Designing a minibinder for a Toprim domain-containing protein

The target is a Toprim domain-containing protein from Candidatus Woesearchaeota.

Target sequence: MKEEDQKKDESVFLSEWISDVRTCDKAIIVEGTSDKRALAFFEIKNIFTLRRPLYLVCEEIAYKFKDAIILTDFDRKGKELYGKLNHELSQLGVRIDRRFREELFKETKLSQIEGLIRYWKRCSINKEL

Starting binder sequence: DEELEDEYVLTKFRLTWPYRQYKKAVARGAPPEEIGKYFRQTIEYKIELAILAEMIRRARARQ

Structure prediction before any mutation:
Amino acid sequence: MKEEDQKKDESVFLSEWISDVRTCDKAIIVEGTSDKRALAFFEIKNIFTLRRPLYLVCEEIAYKFKDAIILTDFDRKGKELYGKLNHELSQLGVRIDRRFREELFKETKLSQIEGLIRYWKRCSINKEL
Amino acid sequence: DEELEDEYVLTKFRLTWPYRQYKKAVARGAPPEEIGKYFRQTIEYKIELAILAEMIRRARARQ
């Protein structure tokens, strides 16, 4: 059925997206601990939360990484945080890899990283258990 | 119950990697032992999923 075919298409995209994030050597920035838990569920490492002042988080990242992925929420506040992080990290010489955030926004309806586990469950299951 | 469902979800994700490797190996004509390795890894996860699905089904029936 078309719904199941759409879920399979999203599940292929999402499995590859998660795998690519897991295997990259880049810092991954999320807003809070619920987002971090969702990524860690999929065994993703190098996750930084914004529970500390932005300049401290950015300095820690710049010390260890040349590249970062910013995965703040897709709402207004998340976009504002993205801009602040992009500016601060760029000034510290960290390159921002925008592809992961842009692909996720383009290919899914996910609004927050904390919803990733539920989203994967929904798109990867053909039948209810 | 929630722990079983989480394990099912994670196992379903984990199977996607060897399955993708299997498809790639077939497409490029890799040696049979390489194709077989990825196939076996995929089947092992599918067996685990079947076991988990039955455990979840039994747990729900007790409620």

All structures and outcomes described here are computational predictions of the binding interface, not measurements.

What does V9I+P18A+A53M do to the starting binder? Predicted affinity increases, and this variant becomes the incumbent. On the binder's first helix, Ile9 keeps valine's contacts with the target's Phe41, Trp120 and Lys121, while Ala18 and second-helix Met53 make no lasting contact. The pose shifts, bringing binder Leu10 against target Phe42. Removing a proline may regularize the helix, but no single swap can take the credit.

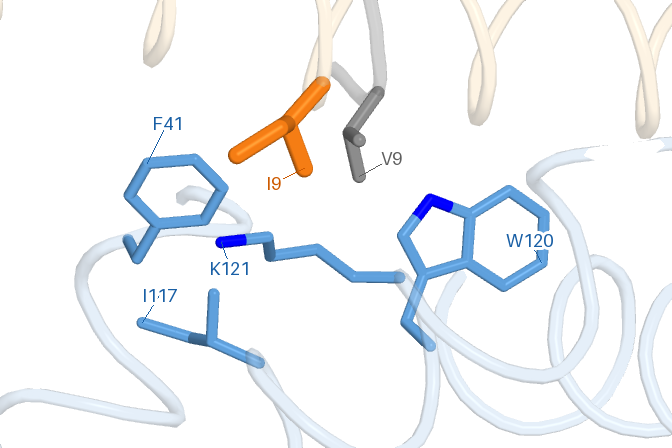
V9I, with the old side chain gray, the new one orange, and target Phe41, Ile117, Trp120 and Lys121 blue. Here and below, any dashes link polar atoms that lie close in one sampled model; the text counts only contacts that most of the models share.

How does R14L fare on this incumbent? Predicted affinity decreases sharply, and the binder cannot be placed reliably. Leucine cannot form the salt bridge that binder Arg14 makes with target Glu43, which suggests that this charge pair is an anchor.

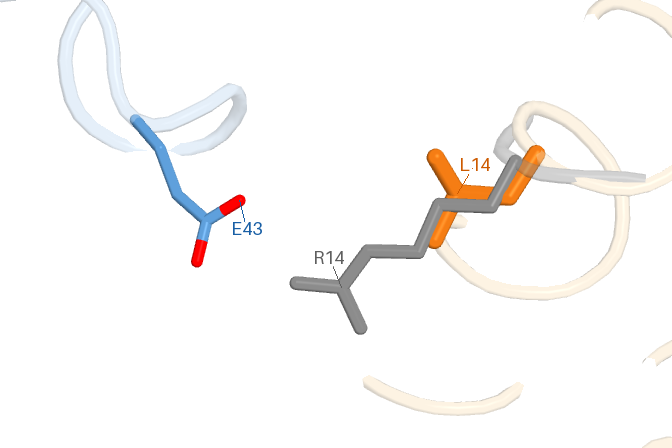
R14L, overlaid on the earlier pose, beside target Glu43.

What about L10M? It brings a large decrease in predicted affinity. Binder Leu10 rests against the target's Phe41 and Phe42, whereas methionine touches Phe42 and Glu43. Branched leucine probably fits the neighboring aromatic rings better than a flexible, unbranched chain.

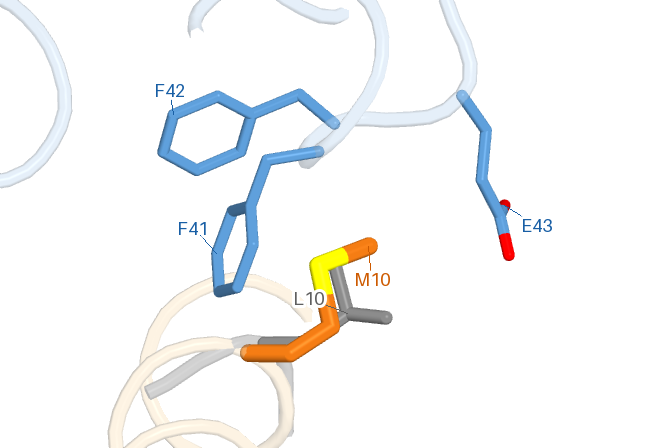
L10M with target Phe41, Phe42 and Glu43.

What happens with D6E+L10Y+F13Y? Predicted affinity decreases steeply, and no dependable pose emerges. In the incumbent, these binder positions together cover a greasy target patch that includes Ile18, Phe41, Phe42 and Trp120. Tyrosine hydroxyls may be hard to bury there, though the trial cannot separate the swaps.

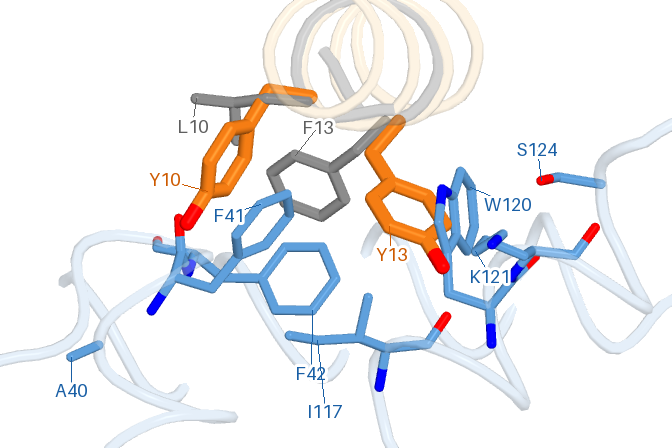
F13Y and L10Y, overlaid on the earlier pose, near target Phe41, Phe42 and Trp120.

And L10A? Predicted affinity decreases greatly, leaving the binder's placement uncertain. Alanine is probably too short to reach the target's Phe41 and Phe42. Taken with the methionine result, this suggests that both size and shape matter here.

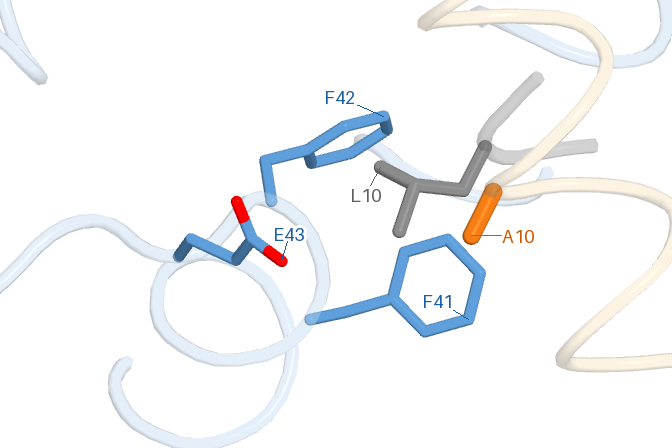
L10A beside target Phe41, Phe42 and Glu43.

Where does R20K lead? To a large decrease in predicted affinity. Binder Lys20 still lies against the target's Val12 and Glu16, but loses arginine's salt bridge to Glu16. Since the charge is unchanged, arginine's reach and broad hydrogen-bonding tip seem to matter.

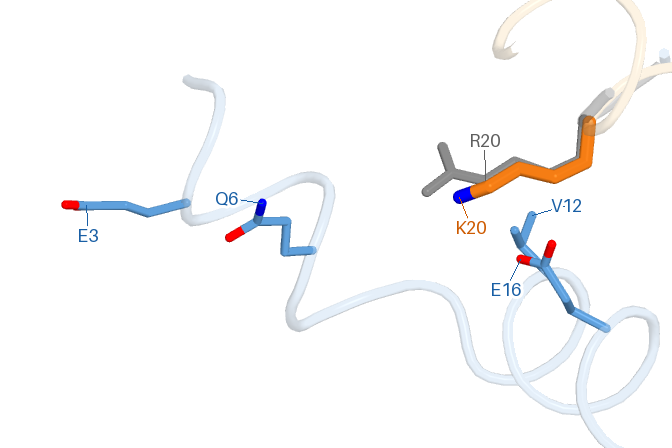
R20K with target Val12 and Glu16.

How does F13V compare with the incumbent? Predicted affinity decreases sharply. Binder Val13 keeps the target's Ile18, Phe42 and Trp120 but trades Ser15 and Ser19 for Arg22. The binder moves, losing hydrogen bonds to target Trp120 and Ser124, perhaps because so short a side chain cannot fill the same space.

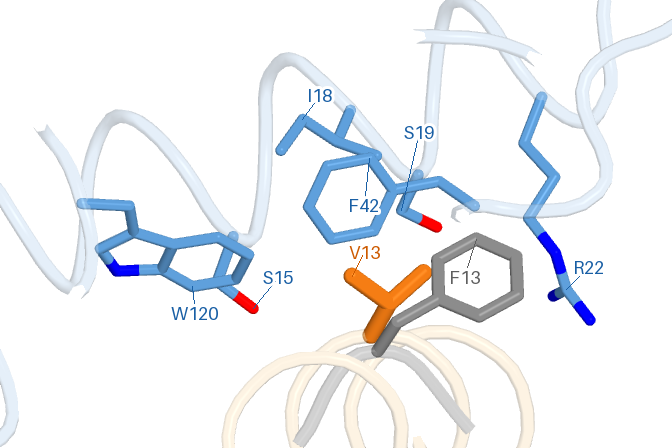
F13V, with the old binder overlaid on the new pose, among target Ile18, Arg22, Phe42 and Trp120.

What comes of F13Y+T16L+K23A? Predicted affinity decreases heavily, with no trustworthy pose. In the incumbent, binder Phe13 and Thr16 both touch the target's Ser15 and Trp120, while binder Lys23 has no regular partner. Suspicion again falls on tyrosine at position 13, but it has not been tested alone.

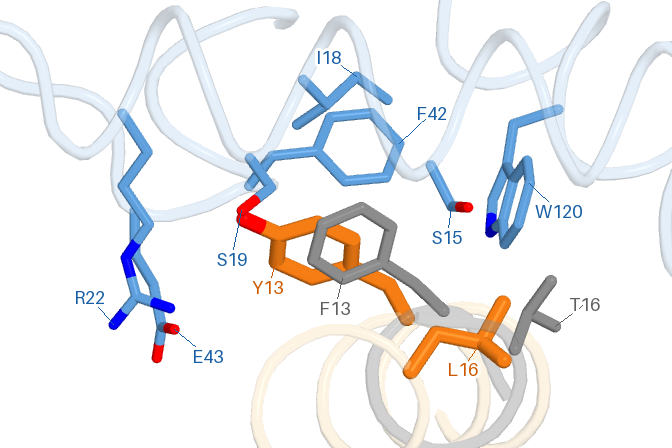
F13Y and T16L near target Ser15, Ile18, Phe42 and Trp120.

What is the effect of I9W+K23R+K24E? The decrease in predicted affinity is large, and the pose is unresolved. Tryptophan may crowd the space that binder Ile9 occupies by target Phe41 and Lys121. Binder Lys24 also pairs with target Glu16, so reversing its charge could turn attraction into repulsion.

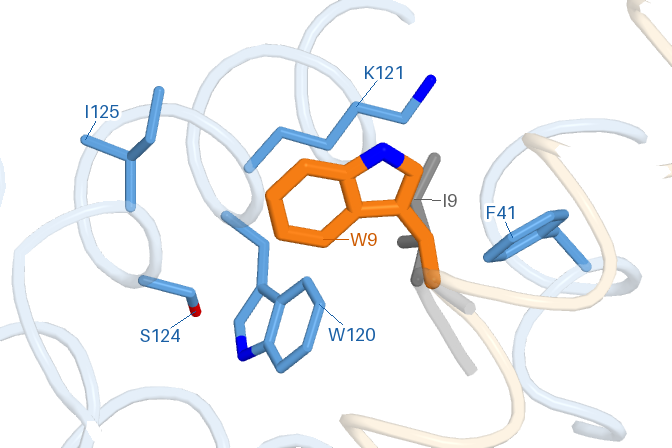
I9W with target Phe41, Trp120 and Lys121.

How does the binder respond to K12R? Its predicted affinity decreases steeply. Arginine retains lysine's hydrogen bonds to the target backbone at Ser124 and Lys127. Some packing disappears elsewhere, including binder Tyr19 against target Leu129, but the contacts do not clearly explain so large a drop.

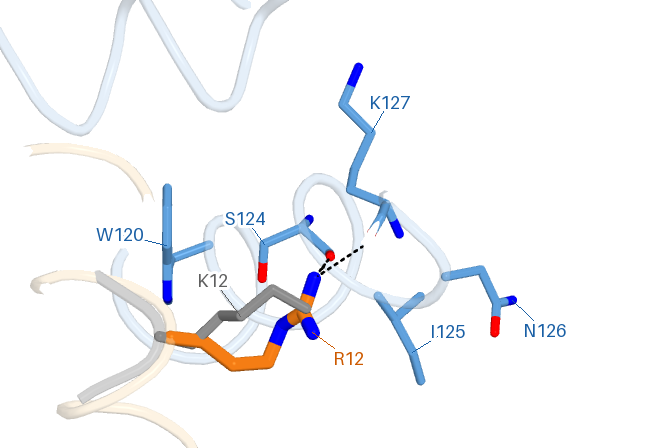
K12R near target Trp120, Ser124 and Lys127.

What follows from W17H+Y22F? Predicted affinity decreases. Binder His17 hydrogen-bonds to the target's Ser19 and Arg22 but gives up tryptophan's contact with Ser15 and Glu16, while binder position 22 stays out of the interface. The pose shifts and binder Leu10 leaves target Phe42, so the larger ring may help seat the helix.

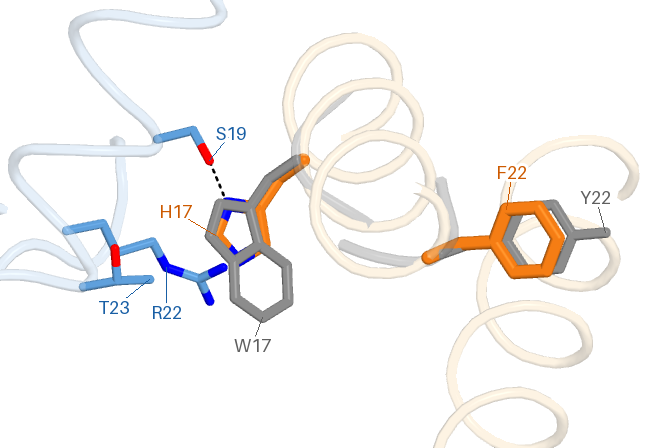
W17H+Y22F, with the old binder overlaid on the new pose, and target Ser19, Arg22 and Thr23.

How does R20M+K24W turn out? Here predicted affinity decreases. Binder Met20 touches target Val12 and binder Trp24 leans on target Glu16, but the salt bridges to that glutamate are gone. Nonpolar contact appears to be a poor substitute for charge pairing at this acidic spot.

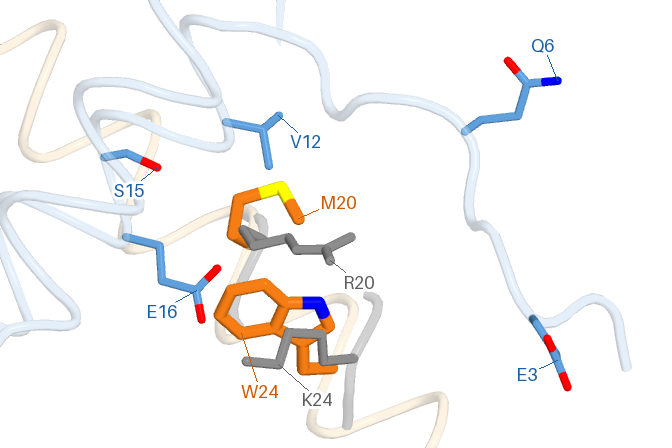
R20M+K24W near target Val12, Ser15 and Glu16.

What does L15F+Y19K+K24R bring? A large decrease in predicted affinity. Binder Leu15 and Tyr19 both rest on the target's Leu129, and neither replacement holds a contact. Binder Arg24 preserves the salt bridge to target Glu16, so the lost packing is the likelier cause, even though binder Met53 now reaches that leucine.

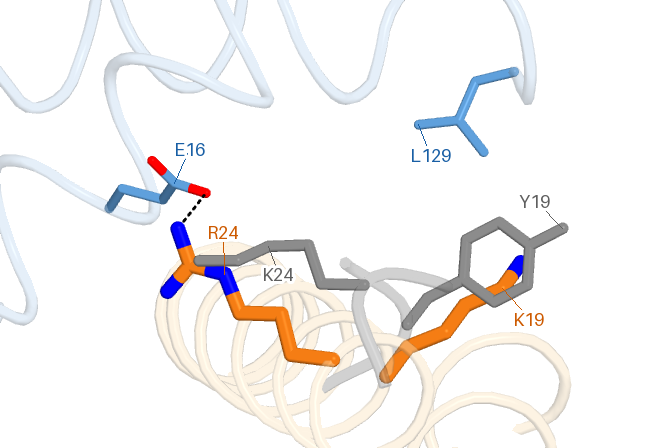
K24R and Y19K with target Glu16 and Leu129.

What does T16V do? Predicted affinity increases, and the swap joins the incumbent. Binder Val16 keeps threonine's contacts with the target's Ser15 and Trp120 and adds Val12. Replacing a hydroxyl with a methyl preserves the shape and probably suits these largely nonpolar neighbors.

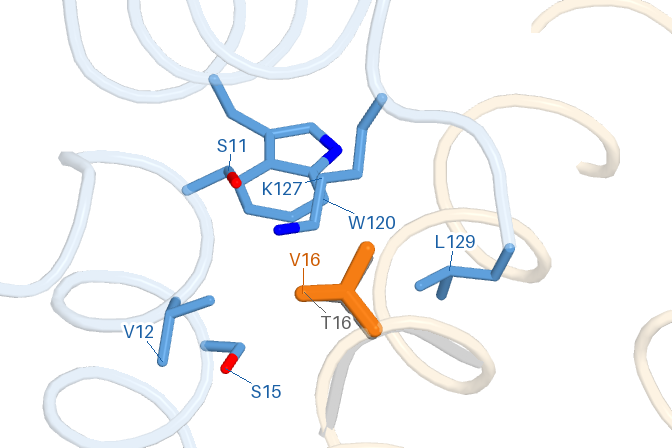
T16V among target Val12, Ser15 and Trp120.

How does K24M fare from there? Predicted affinity decreases. Binder Met24 only grazes target Glu16, where lysine makes a salt bridge, and binder Gln21 loses its hydrogen bond to the same glutamate. This lone swap supports the value of a positive charge nearby.

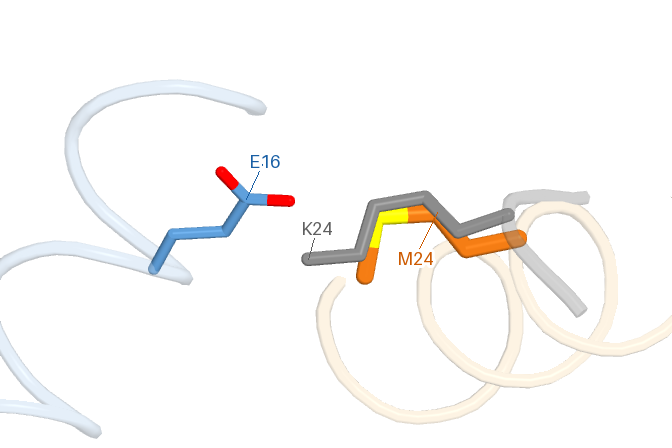
K24M beside target Glu16.

And F13L+K24Y? Predicted affinity decreases sharply, and the binder finds no convincing position. Tyrosine removes the charge facing target Glu16, while leucine may fit less well than phenylalanine against target Ile18, Phe42 and Trp120. Either swap, or both, could be responsible.

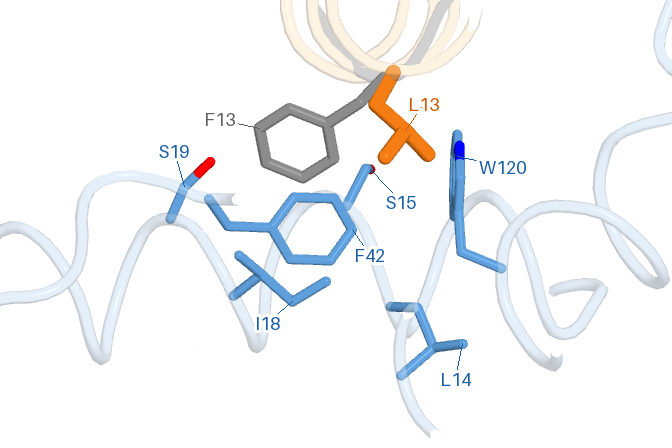
F13L, overlaid on the earlier pose, near target Ile18, Phe42 and Trp120.

What happens with F13M+V16F? Predicted affinity increases, and both swaps enter the incumbent. Binder Met13 retains phenylalanine's target partners, Ser15, Ile18, Phe42 and Trp120. Binder Phe16 keeps valine's contacts and extends to target Ser11 and Leu129, while binder Ile9 gains target Ile117. Flexible methionine may accommodate the new ring one helical turn away, although neither swap is tested separately.

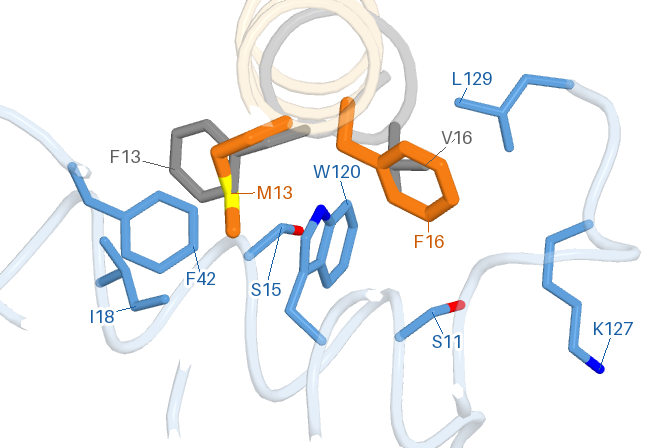
F13M+V16F among target Ser11, Ile18, Phe42, Trp120 and Leu129.

Where does D6N+K12R+K46E take the design? Predicted affinity decreases greatly. Binder Asn6 adds a hydrogen bond to target Lys121, but binder Arg12 bonds to target Ser11 instead of the backbone of Ser124, Ile125 and Lys127. On the binder's second helix, Glu46 loses lysine's bond to the backbone of target Leu129. Given its earlier result alone, K12R probably contributes.

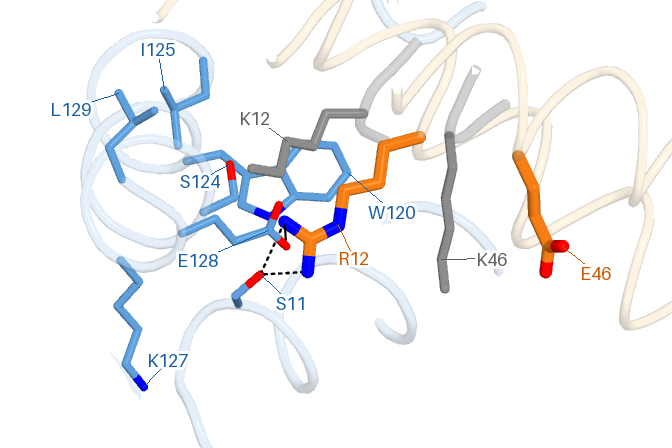
K12R and K46E with target Ser11, Ser124, Lys127 and Leu129.

What about D6N by itself? Predicted affinity is essentially unchanged, so the incumbent keeps Asp6. Either side chain lies against target Phe41, suggesting that the charge matters little and that the previous drop comes mainly from the other swaps.

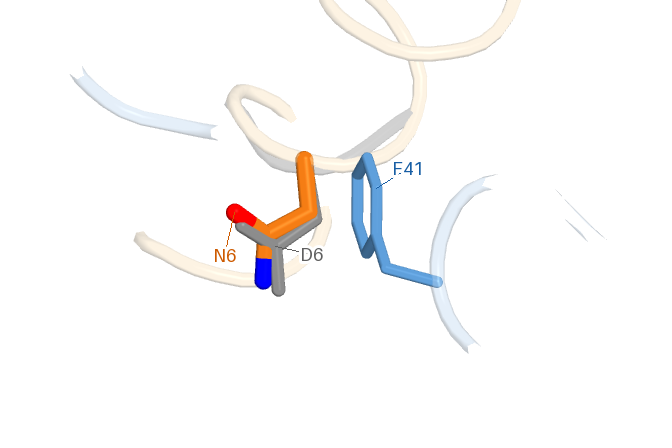
D6N beside target Phe41.

The best design overall carries V9I+F13M+T16F+P18A+A53M, with a confidently modelled interface and a large increase in predicted affinity over the start.

Final binder sequence: DEELEDEYILTKMRLFWAYRQYKKAVARGAPPEEIGKYFRQTIEYKIELAILMEMIRRARARQ

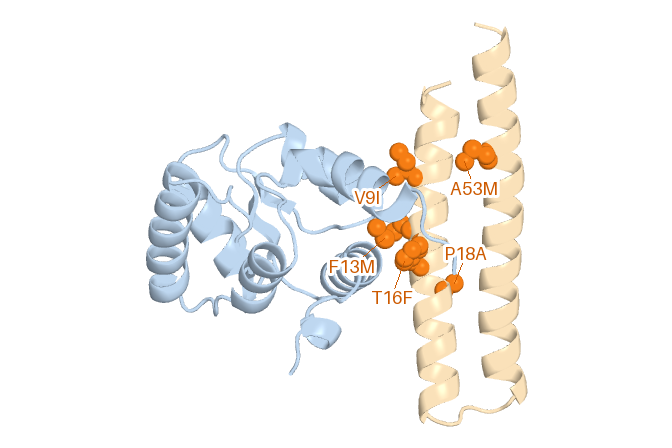
The final complex, with the target pale blue, the binder pale orange and side chains that differ from the start as orange spheres.

Against this target, the predictions favor a binder helix with a closely fitted hydrophobic face. That means Ile9 and Leu10 over the target's Phe41 and Phe42 region, a substantial nonpolar side chain at binder position 13 against target Ile18, Phe42 and Trp120, and a nonpolar one at position 16 by target Val12 and Trp120. Binder Met13 with Phe16 is the best pairing tried.

Around that face, the predictions favor specific positive side chains on the binder: Arg14 for target Glu43, Arg20 for target Glu16 and Asp20, and Lys12 for the target backbone near Ser124. Binder Lys24 helps in earlier incumbents, though its salt bridge is not seen in the final model. Combined swaps give weaker support for keeping binder Trp17 by target Ser15 and Ser19, and binder Leu15, Tyr19 and Lys46 around target Leu129.

The predictions argue against removing the binder's salt-bridging charges, exchanging lysine and arginine at positions 12 and 20, putting alanine or methionine at 10, or shrinking 13 to valine. Tryptophan at 9, tyrosine at 10 or 13, and leucine at 13 also look risky, although each appears only alongside other swaps.